# Nanobody variants against an Asn/Gln amidotransferase domain-containing protein from Pentapetalae

Target sequence: MFLDITADIFVIIVDRSEIEKMVDKVLADNPEQLKQYRGGKTKLQGYFAGQVMKASKGKANPKLLNQILLEKLNTET

Starting nanobody, numbered sequentially along the chain: QVQLQESGGGLVQPGGSLRLSCAASGSIYEFDLMGWYRQVPGKERELVATILSDGTTIFADSARGRFTISRGNAKNTVYLQMNNLKPEDTAVYYCWSFDYYDYDTFTWGQGTQVTVSS

Here is the predicted structure of the unmutated complex.
């Protein structure tokens, strides 16, 4: 794990696997939005990131969360 | 490019209130996060409050119930209403924003001093 200046202002939940679980749950809980995202509404990325941020109670690093989110969004057929 | 400017800090007695403002120059995307953090002397920086593009708010435990965060009608201004202030709230308060879609980067304000005299 690397500390950066953005980590100073977020309580670091640095367990990547915890963020991955939150992302998985958010995508599973929002199937209509996921369908719309994959149909071309790519601005819904911010909606999903916001939902994961809510699940983390504001404690997830937004940059790491967004990287994981994009990875999972781009791995479906 | 987005730039952030805070205002509204000052000296207040314990139990008092202040409203901080953060004005963004440039565009704010509908799904951007905006929020506040503070630097308390002798302590690490602390995230205080976050507002999502849909208006959802998230607070640190130290701020819950005493602070509210809101956006202005034009979506380019964020407010932090701080009530029942305590000496422990003395800090420099910084506005921040994060753009998930286009830039994946933080933008930081210059800070405004809040002093709560005991």
């Amino acid at each position: 794990m690397f500390l950066d200046i953005t980590a100073d202002i977020f309580v670091i939940i640095v367990d990547r696997s915890e963020i991955e679980k939150m992302v998985d749950k958010v995508l599973a809980d929002n199937p209509e939005q996921l369908k719309q995202y994959r149909g071309g509404k790519t601005k819904l990325q911010g909606y999903f990131a916001g939902q994961v941020m809510k699940a983390s109670k504001g404690k997830a690093n937004p940059k790491l969360l967004n990287q994981i989110l994009l990875e999972k969004l781009n791995t479906e057929t | 490019q987005v730039q952030l400017q805070e205002s509204g800090g000052g000296l207040v007695q314990p139990g008092g209130s202040l409203r901080l403002s953060c004005a963004a120059s440039g565009s704010i995307y509908e799904f951007d996060l905006m929020g506040w953090y503070r630097q308390v002397p002798g302590k690490e920086r602390e995230l205080v409050a976050t507002i999502l593009s849909d208006g959802t708010t998230i607070f640190a435990d130290s701020a819950r119930g005493r602070f509210t965060i809101s956006r202005g009608n034009a979506k380019n201004t964020v407010y932090l209403q701080m009530n029942n202030l305590k000496p422990e709230d003395t800090a420099v308060y910084y506005c921040w924003s994060f753009d998930y879609y286009d830039y994946d980067t933080f933008t930081w304000g210059q800070g405004t001093q809040v002093t709560v005299s005991s």

All structures and outcomes here are model predictions, and none has been measured experimentally.

## 1. I58F

I58F, in CDR2, ranks better than the starting design. Isoleucine lies against target M53, K57 and G58, while phenylalanine trades M53 for K54. The flat ring probably suits the lysines' hydrocarbon stems and the backbone exposed at the glycine. This variant becomes the parent sequence.

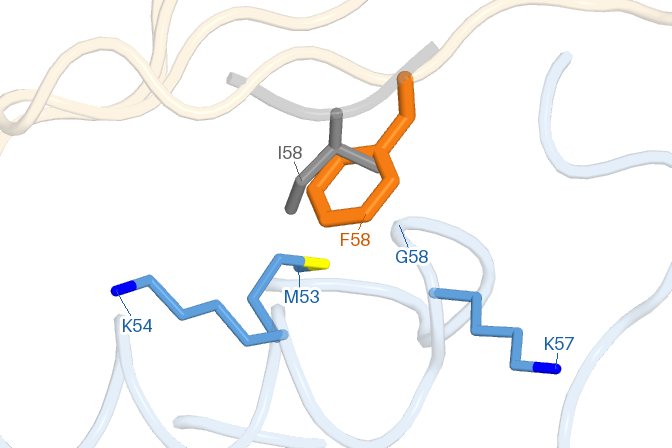
I58F beside target M53, K54, K57 and G58, with the old side chain in gray, the new one in orange and target residues in blue. Here and below, any dashes link polar atoms that lie close in one sampled model; a bond that most other predictions lack is treated as absent in the text.

## 2. D104W

D104W, in CDR3, underperforms in silico and is dropped. Aspartate only grazes target K63, N66 and Q67, and tryptophan merely brushes Q45 and N66. Binder F98 loses target K63, and the backbone of binder Y100 loses its hydrogen bond to N66. The indole seems to disturb the loop without finding a surface of its own.

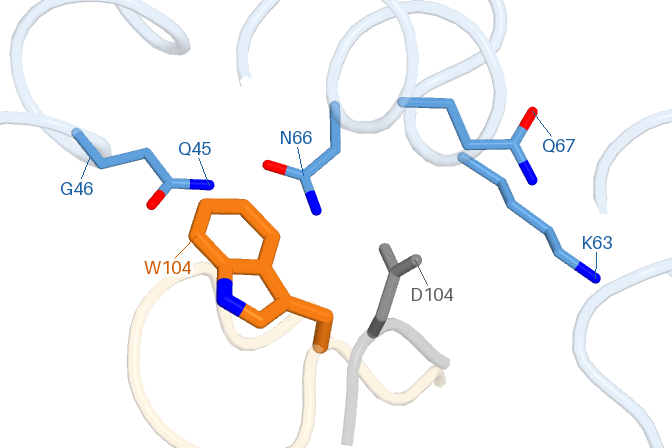
D104W with target Q45, K63, N66 and Q67.

## 3. F31I+F58I

Predicted binding is weaker with F31I+F58I, so the parent sequence stands. These mutations remove the CDR1 ring touching target G46 and Y47 and undo the CDR2 change from variant 1. No reliable pose emerges. The reversion plausibly contributes, but the role of F31I cannot be separated.

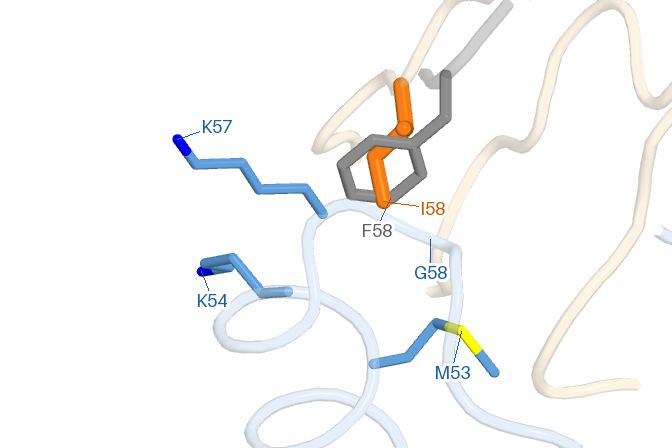
F58I with target M53, K54, K57 and G58.

## 4. L33F+Y100T

L33F+Y100T outperforms the parent sequence in silico and replaces it. In CDR1, F33 keeps leucine's contacts with target M53 and P62 and adds A49 and G50, small helix residues that leave room for a ring. In CDR3, T100 still touches target A49 and N66, though its backbone hydrogen-bonds only to Q45, where tyrosine's also reached N66. This variant alone cannot divide the credit.

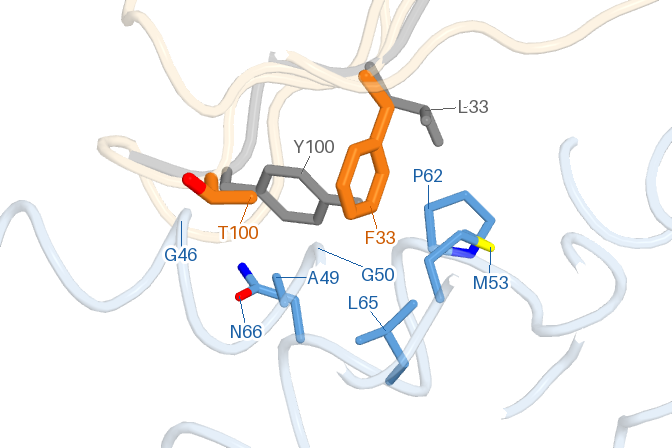
L33F and Y100T with target G46, A49, G50, M53, P62 and N66.

## 5. Y101Q

Y101Q is predicted to be helpful and is carried forward. The CDR3 tyrosine rests on target K43, whereas glutamine only skims T42, K43, Q45 and G46. Elsewhere, binder W108 picks up target T6 and I9. A slimmer polar side chain may let the nanobody settle better, but the local contacts do not explain the gain.

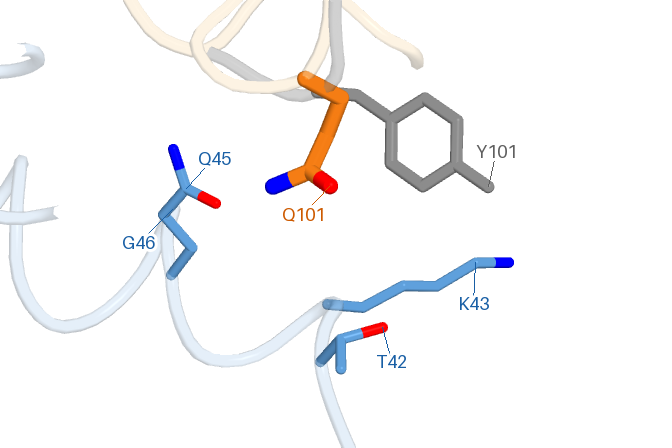
Y101Q with target T42, K43, Q45 and G46.

## 6. T100Y

T100Y ranks far worse, and threonine stays. In the current parent sequence, the T100 backbone hydrogen-bonds to target Q45 and N66. Tyrosine touches G46 and A49 but loses both bonds. Since Y100 made those bonds in earlier designs, the trouble is probably its fit alongside the nanobody's newer F33 and Q101.

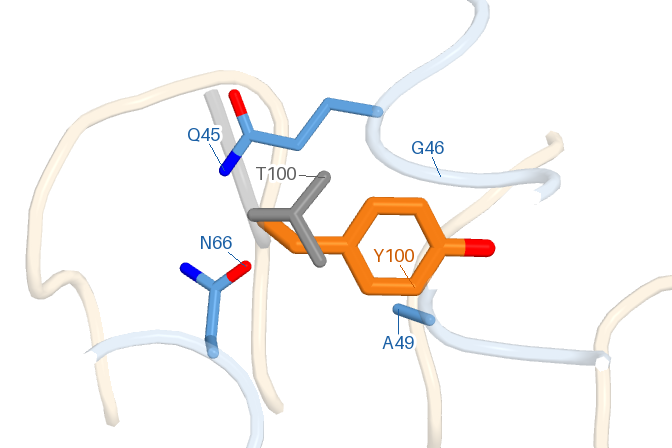
T100Y with target Q45, G46, A49 and N66.

## 7. I28D+F31P+T56D+Y103P

With I28D+F31P+T56D+Y103P, predicted binding is stronger, and all four mutations enter the parent sequence. In CDR2, D56 keeps threonine's contact with target K54 and adds a salt bridge to it. Binder positions 28, 31 and 103 have no persistent target contact before or after, though the prolines might stiffen their loops. Binder Q101 gains a hydrogen bond to the target T42 backbone, and binder F106 reaches I5. The salt bridge is an appealing explanation, but no mutation is tested alone.

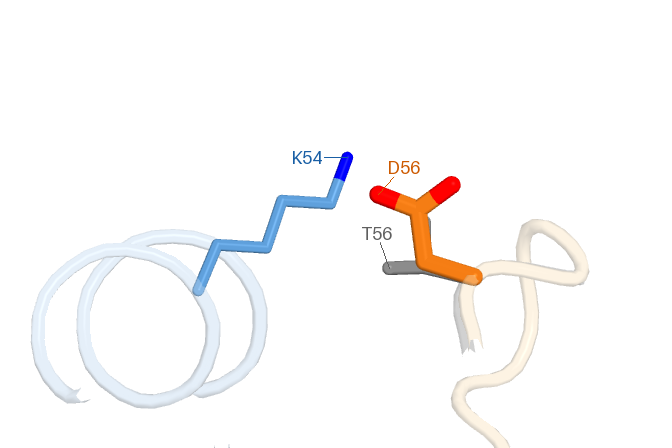
T56D with target K54.

## 8. D104L

D104L is predicted to be very harmful and is discarded. The aspartate has no lasting target contact in the parent sequence, yet with leucine the complex cannot be placed confidently. Contacts do not explain this. As with tryptophan, a hydrophobic residue here may alter how CDR3 is held.

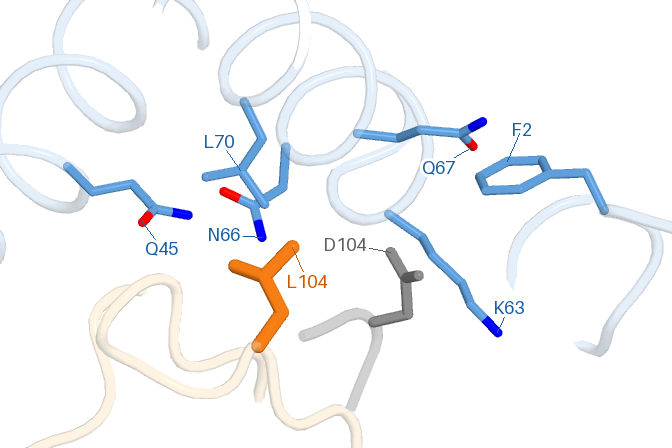
D104L laid onto the parent sequence's pose, with target residues including Q45, K63, N66 and Q67.

## 9. F33H+F58L

F33H+F58L underperforms badly in silico and is not kept. H33 hydrogen-bonds to the backbone of target G46 and G50 but gives up the phenylalanine's packing on A49, G50 and P62. L58 retains only target K54. The nanobody shifts, breaking the salt bridge between its framework R45 and target D8. The new hydrogen bonds apparently cannot offset the combined losses.

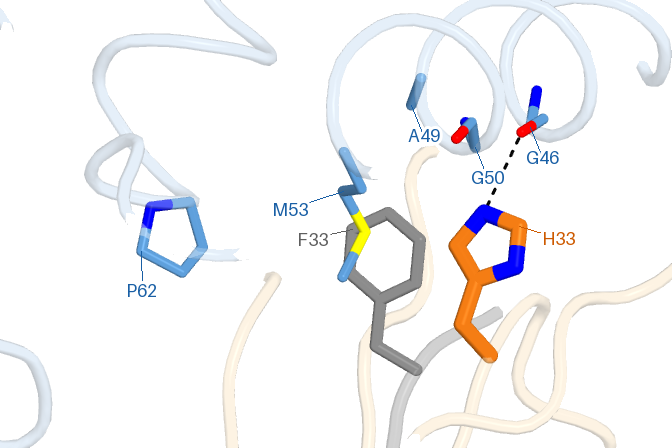
F33H with target G46, A49, G50, M53 and P62.

## 10. D32E+F58Y+F98Y+F106Y

Predicted binding is much weaker for D32E+F58Y+F98Y+F106Y, which is set aside. In a shifted pose, E32 loses aspartate's faint touch on target G46, Y58 holds only K54, and Y98 exchanges K63 and N66 for M53. Y106 leaves the target's I5, T6, I9 and F10, lying instead on M53 and P62 and hydrogen-bonding to the G58 backbone. Hydroxyls may be costly to bury at these sites, though no single mutation can be blamed.

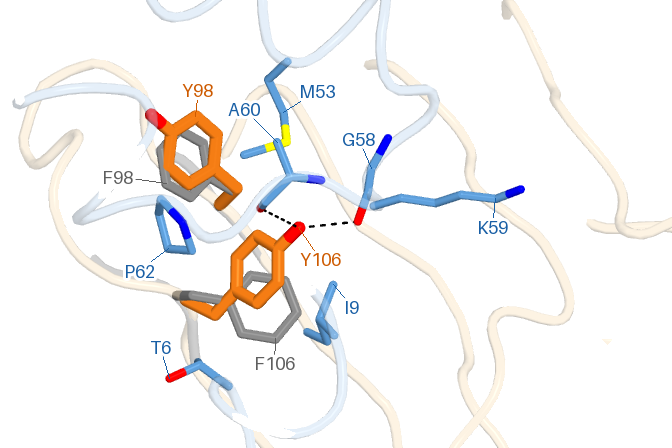
F98Y and F106Y, with the old binder laid onto the new pose, near target T6, I9, M53, G58 and P62.

## 11. F106S

On its own, F106S ranks far worse and is rejected. This CDR3 phenylalanine sits against a largely hydrophobic patch formed by target I5, T6, I9, F10 and P62, while serine scarcely reaches P62. The pose moves, and the nanobody's Y37 and R45 lose target I9 and I5, respectively. The ring appears to anchor this side of the interface.

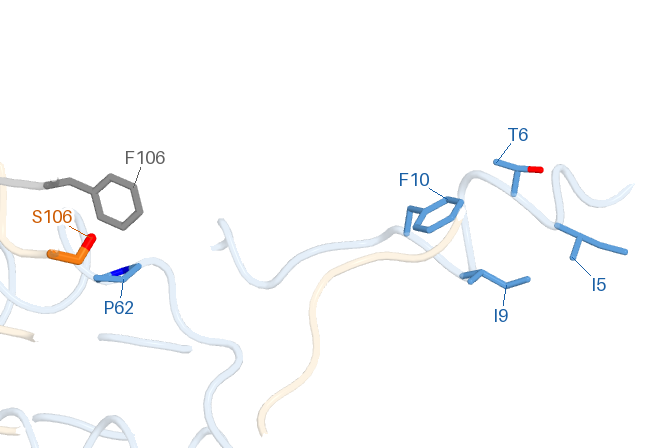
F106S with target I5, T6, I9, F10 and P62.

## 12. F58E

F58E is predicted to be strongly harmful, so phenylalanine remains. Glutamate still touches target K57 and G58, but it loses K54 and forms no salt bridge with either lysine. This position seems to need a broad nonpolar face, despite the positive charge nearby.

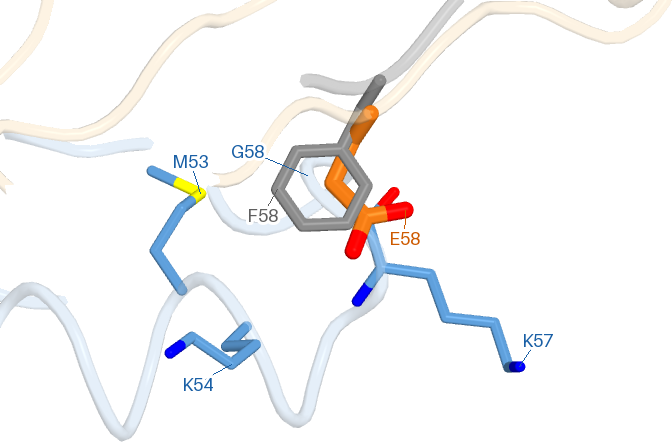
F58E with target M53, K54, K57 and G58.

## 13. D32S+L52M+F58Y+F106Y

The combination D32S+L52M+F58Y+F106Y ranks much worse and goes no further. S32 grazes target G46 just as aspartate does, and M52 swaps M53 for G50 while keeping K54. Y58 retains only target K54, and Y106 only P62. The pose shifts and the salt bridge to target D8 breaks. Sharing F58Y and F106Y with variant 10 makes those mutations suspects, without isolating either.

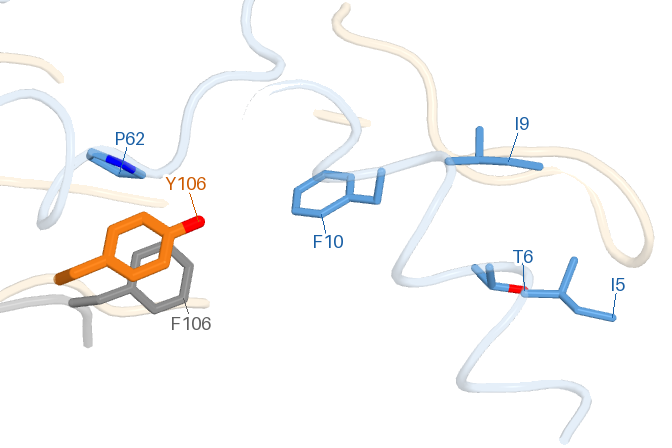
F106Y with target I5, T6, I9, F10 and P62.

## 14. D104E

D104E is predicted to be harmless, ranking about level with the parent sequence, which is retained. Aspartate has no steady contact, and glutamate just brushes target K63. Binder Q101 gains target K43, while the binder's T100 backbone loses its bond to Q45. Set against tryptophan and leucine, this suggests that polarity or negative charge matters more here than direct contact.

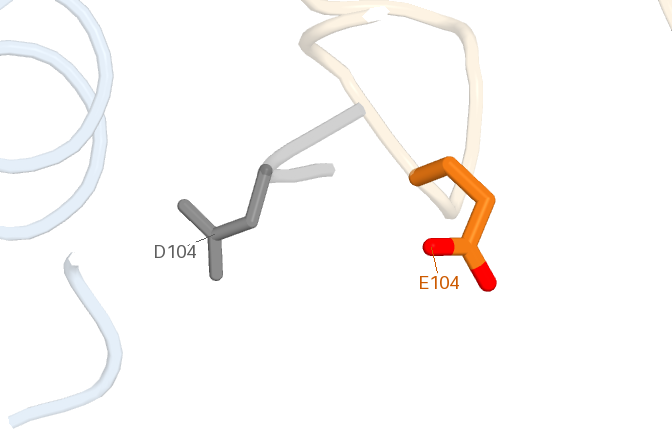
D104E with the old binder laid onto the new pose and no target residue close enough to draw.

## 15. F58V+D104N

F58V+D104N underperforms by a wide margin in silico and is not adopted. Valine keeps target K54 and K57 but trades G58 for M53, and N104, like aspartate, makes no stable contact. The nanobody shifts, pulling its F33 off target P62 and its Y37 off I9. Losing the ring, the charge or both could be responsible.

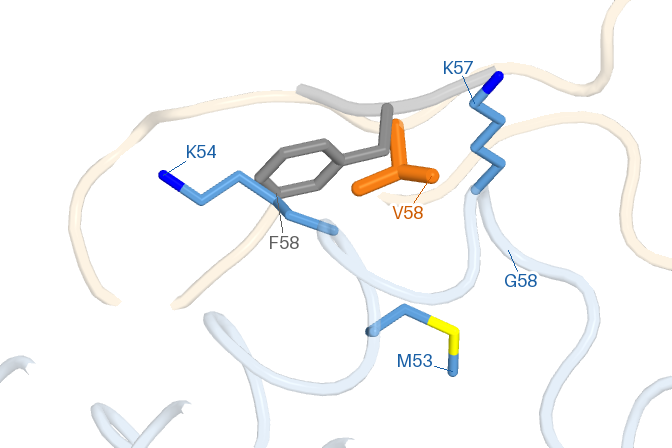
F58V, with the old binder laid onto the new pose, beside target M53, K54, K57 and G58.

## 16. F98W

F98W leaves predicted binding far weaker and is dropped. This CDR3 phenylalanine lies on target P62, K63 and N66, and tryptophan loses K63. Binder F33 also loses target P62, while binder R45 loses I5 and its salt bridge to D8. The larger ring is probably too bulky for this spot.

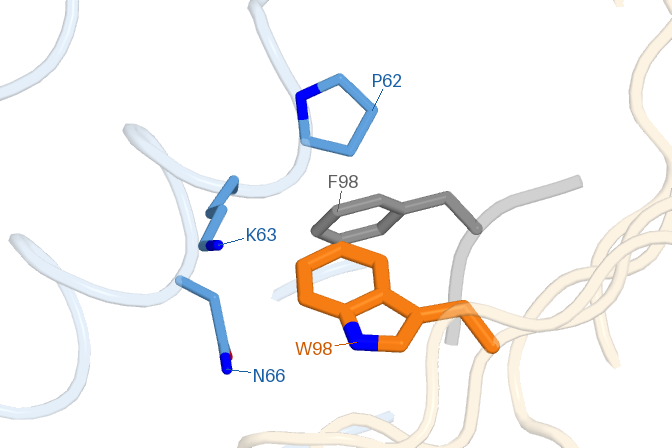
F98W with target P62, K63 and N66.

## Best design and what the target favors

Variant 7 is the best overall, ranking far better than the start with a confidently predicted interface. It carries I28D+F31P+L33F+T56D+I58F+Y100T+Y101Q+Y103P.

Final sequence: QVQLQESGGGLVQPGGSLRLSCAASGSDYEPDFMGWYRQVPGKERELVATILSDGDTFFADSARGRFTISRGNAKNTVYLQMNNLKPEDTAVYYCWSFDTQDPDTFTWGQGTQVTVSS

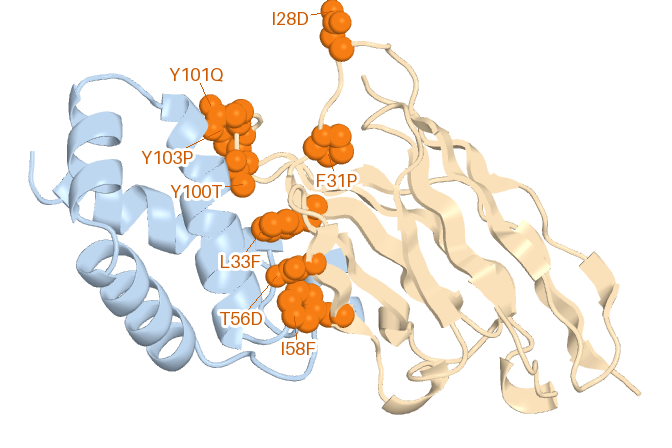
The final complex, with the target in pale blue, the binder in pale orange and side chains that differ from the start as orange spheres.

The predictions favor phenylalanine at four binder positions: 106 on the target's I5, I9 and F10 patch, 98 on P62, K63 and N66, 58 on K54, K57 and G58, and 33 over A49, G50 and M53. Single mutations support the first three, while position 33 changes only in combinations.

Around these rings, the favored design has a compact T100 whose backbone bonds to target Q45 and N66, a polar Q101 by target T42, and acidic D54 and D56 paired with target K54. The nanobody's Y37, R45, L47, W96 and W108 cover the target's N-terminal region, with R45 bridging to D8, although none of them is varied. Binder position 104 does best with an acidic residue, despite its minimal contact.

The predictions argue against serine at binder position 106, tryptophan at 98, glutamate or isoleucine at 58, hydrophobic residues at 104, and tyrosine at 100 once F33 and Q101 are present. Phenylalanine-to-tyrosine swaps also warrant caution, as both combinations containing them rank far worse.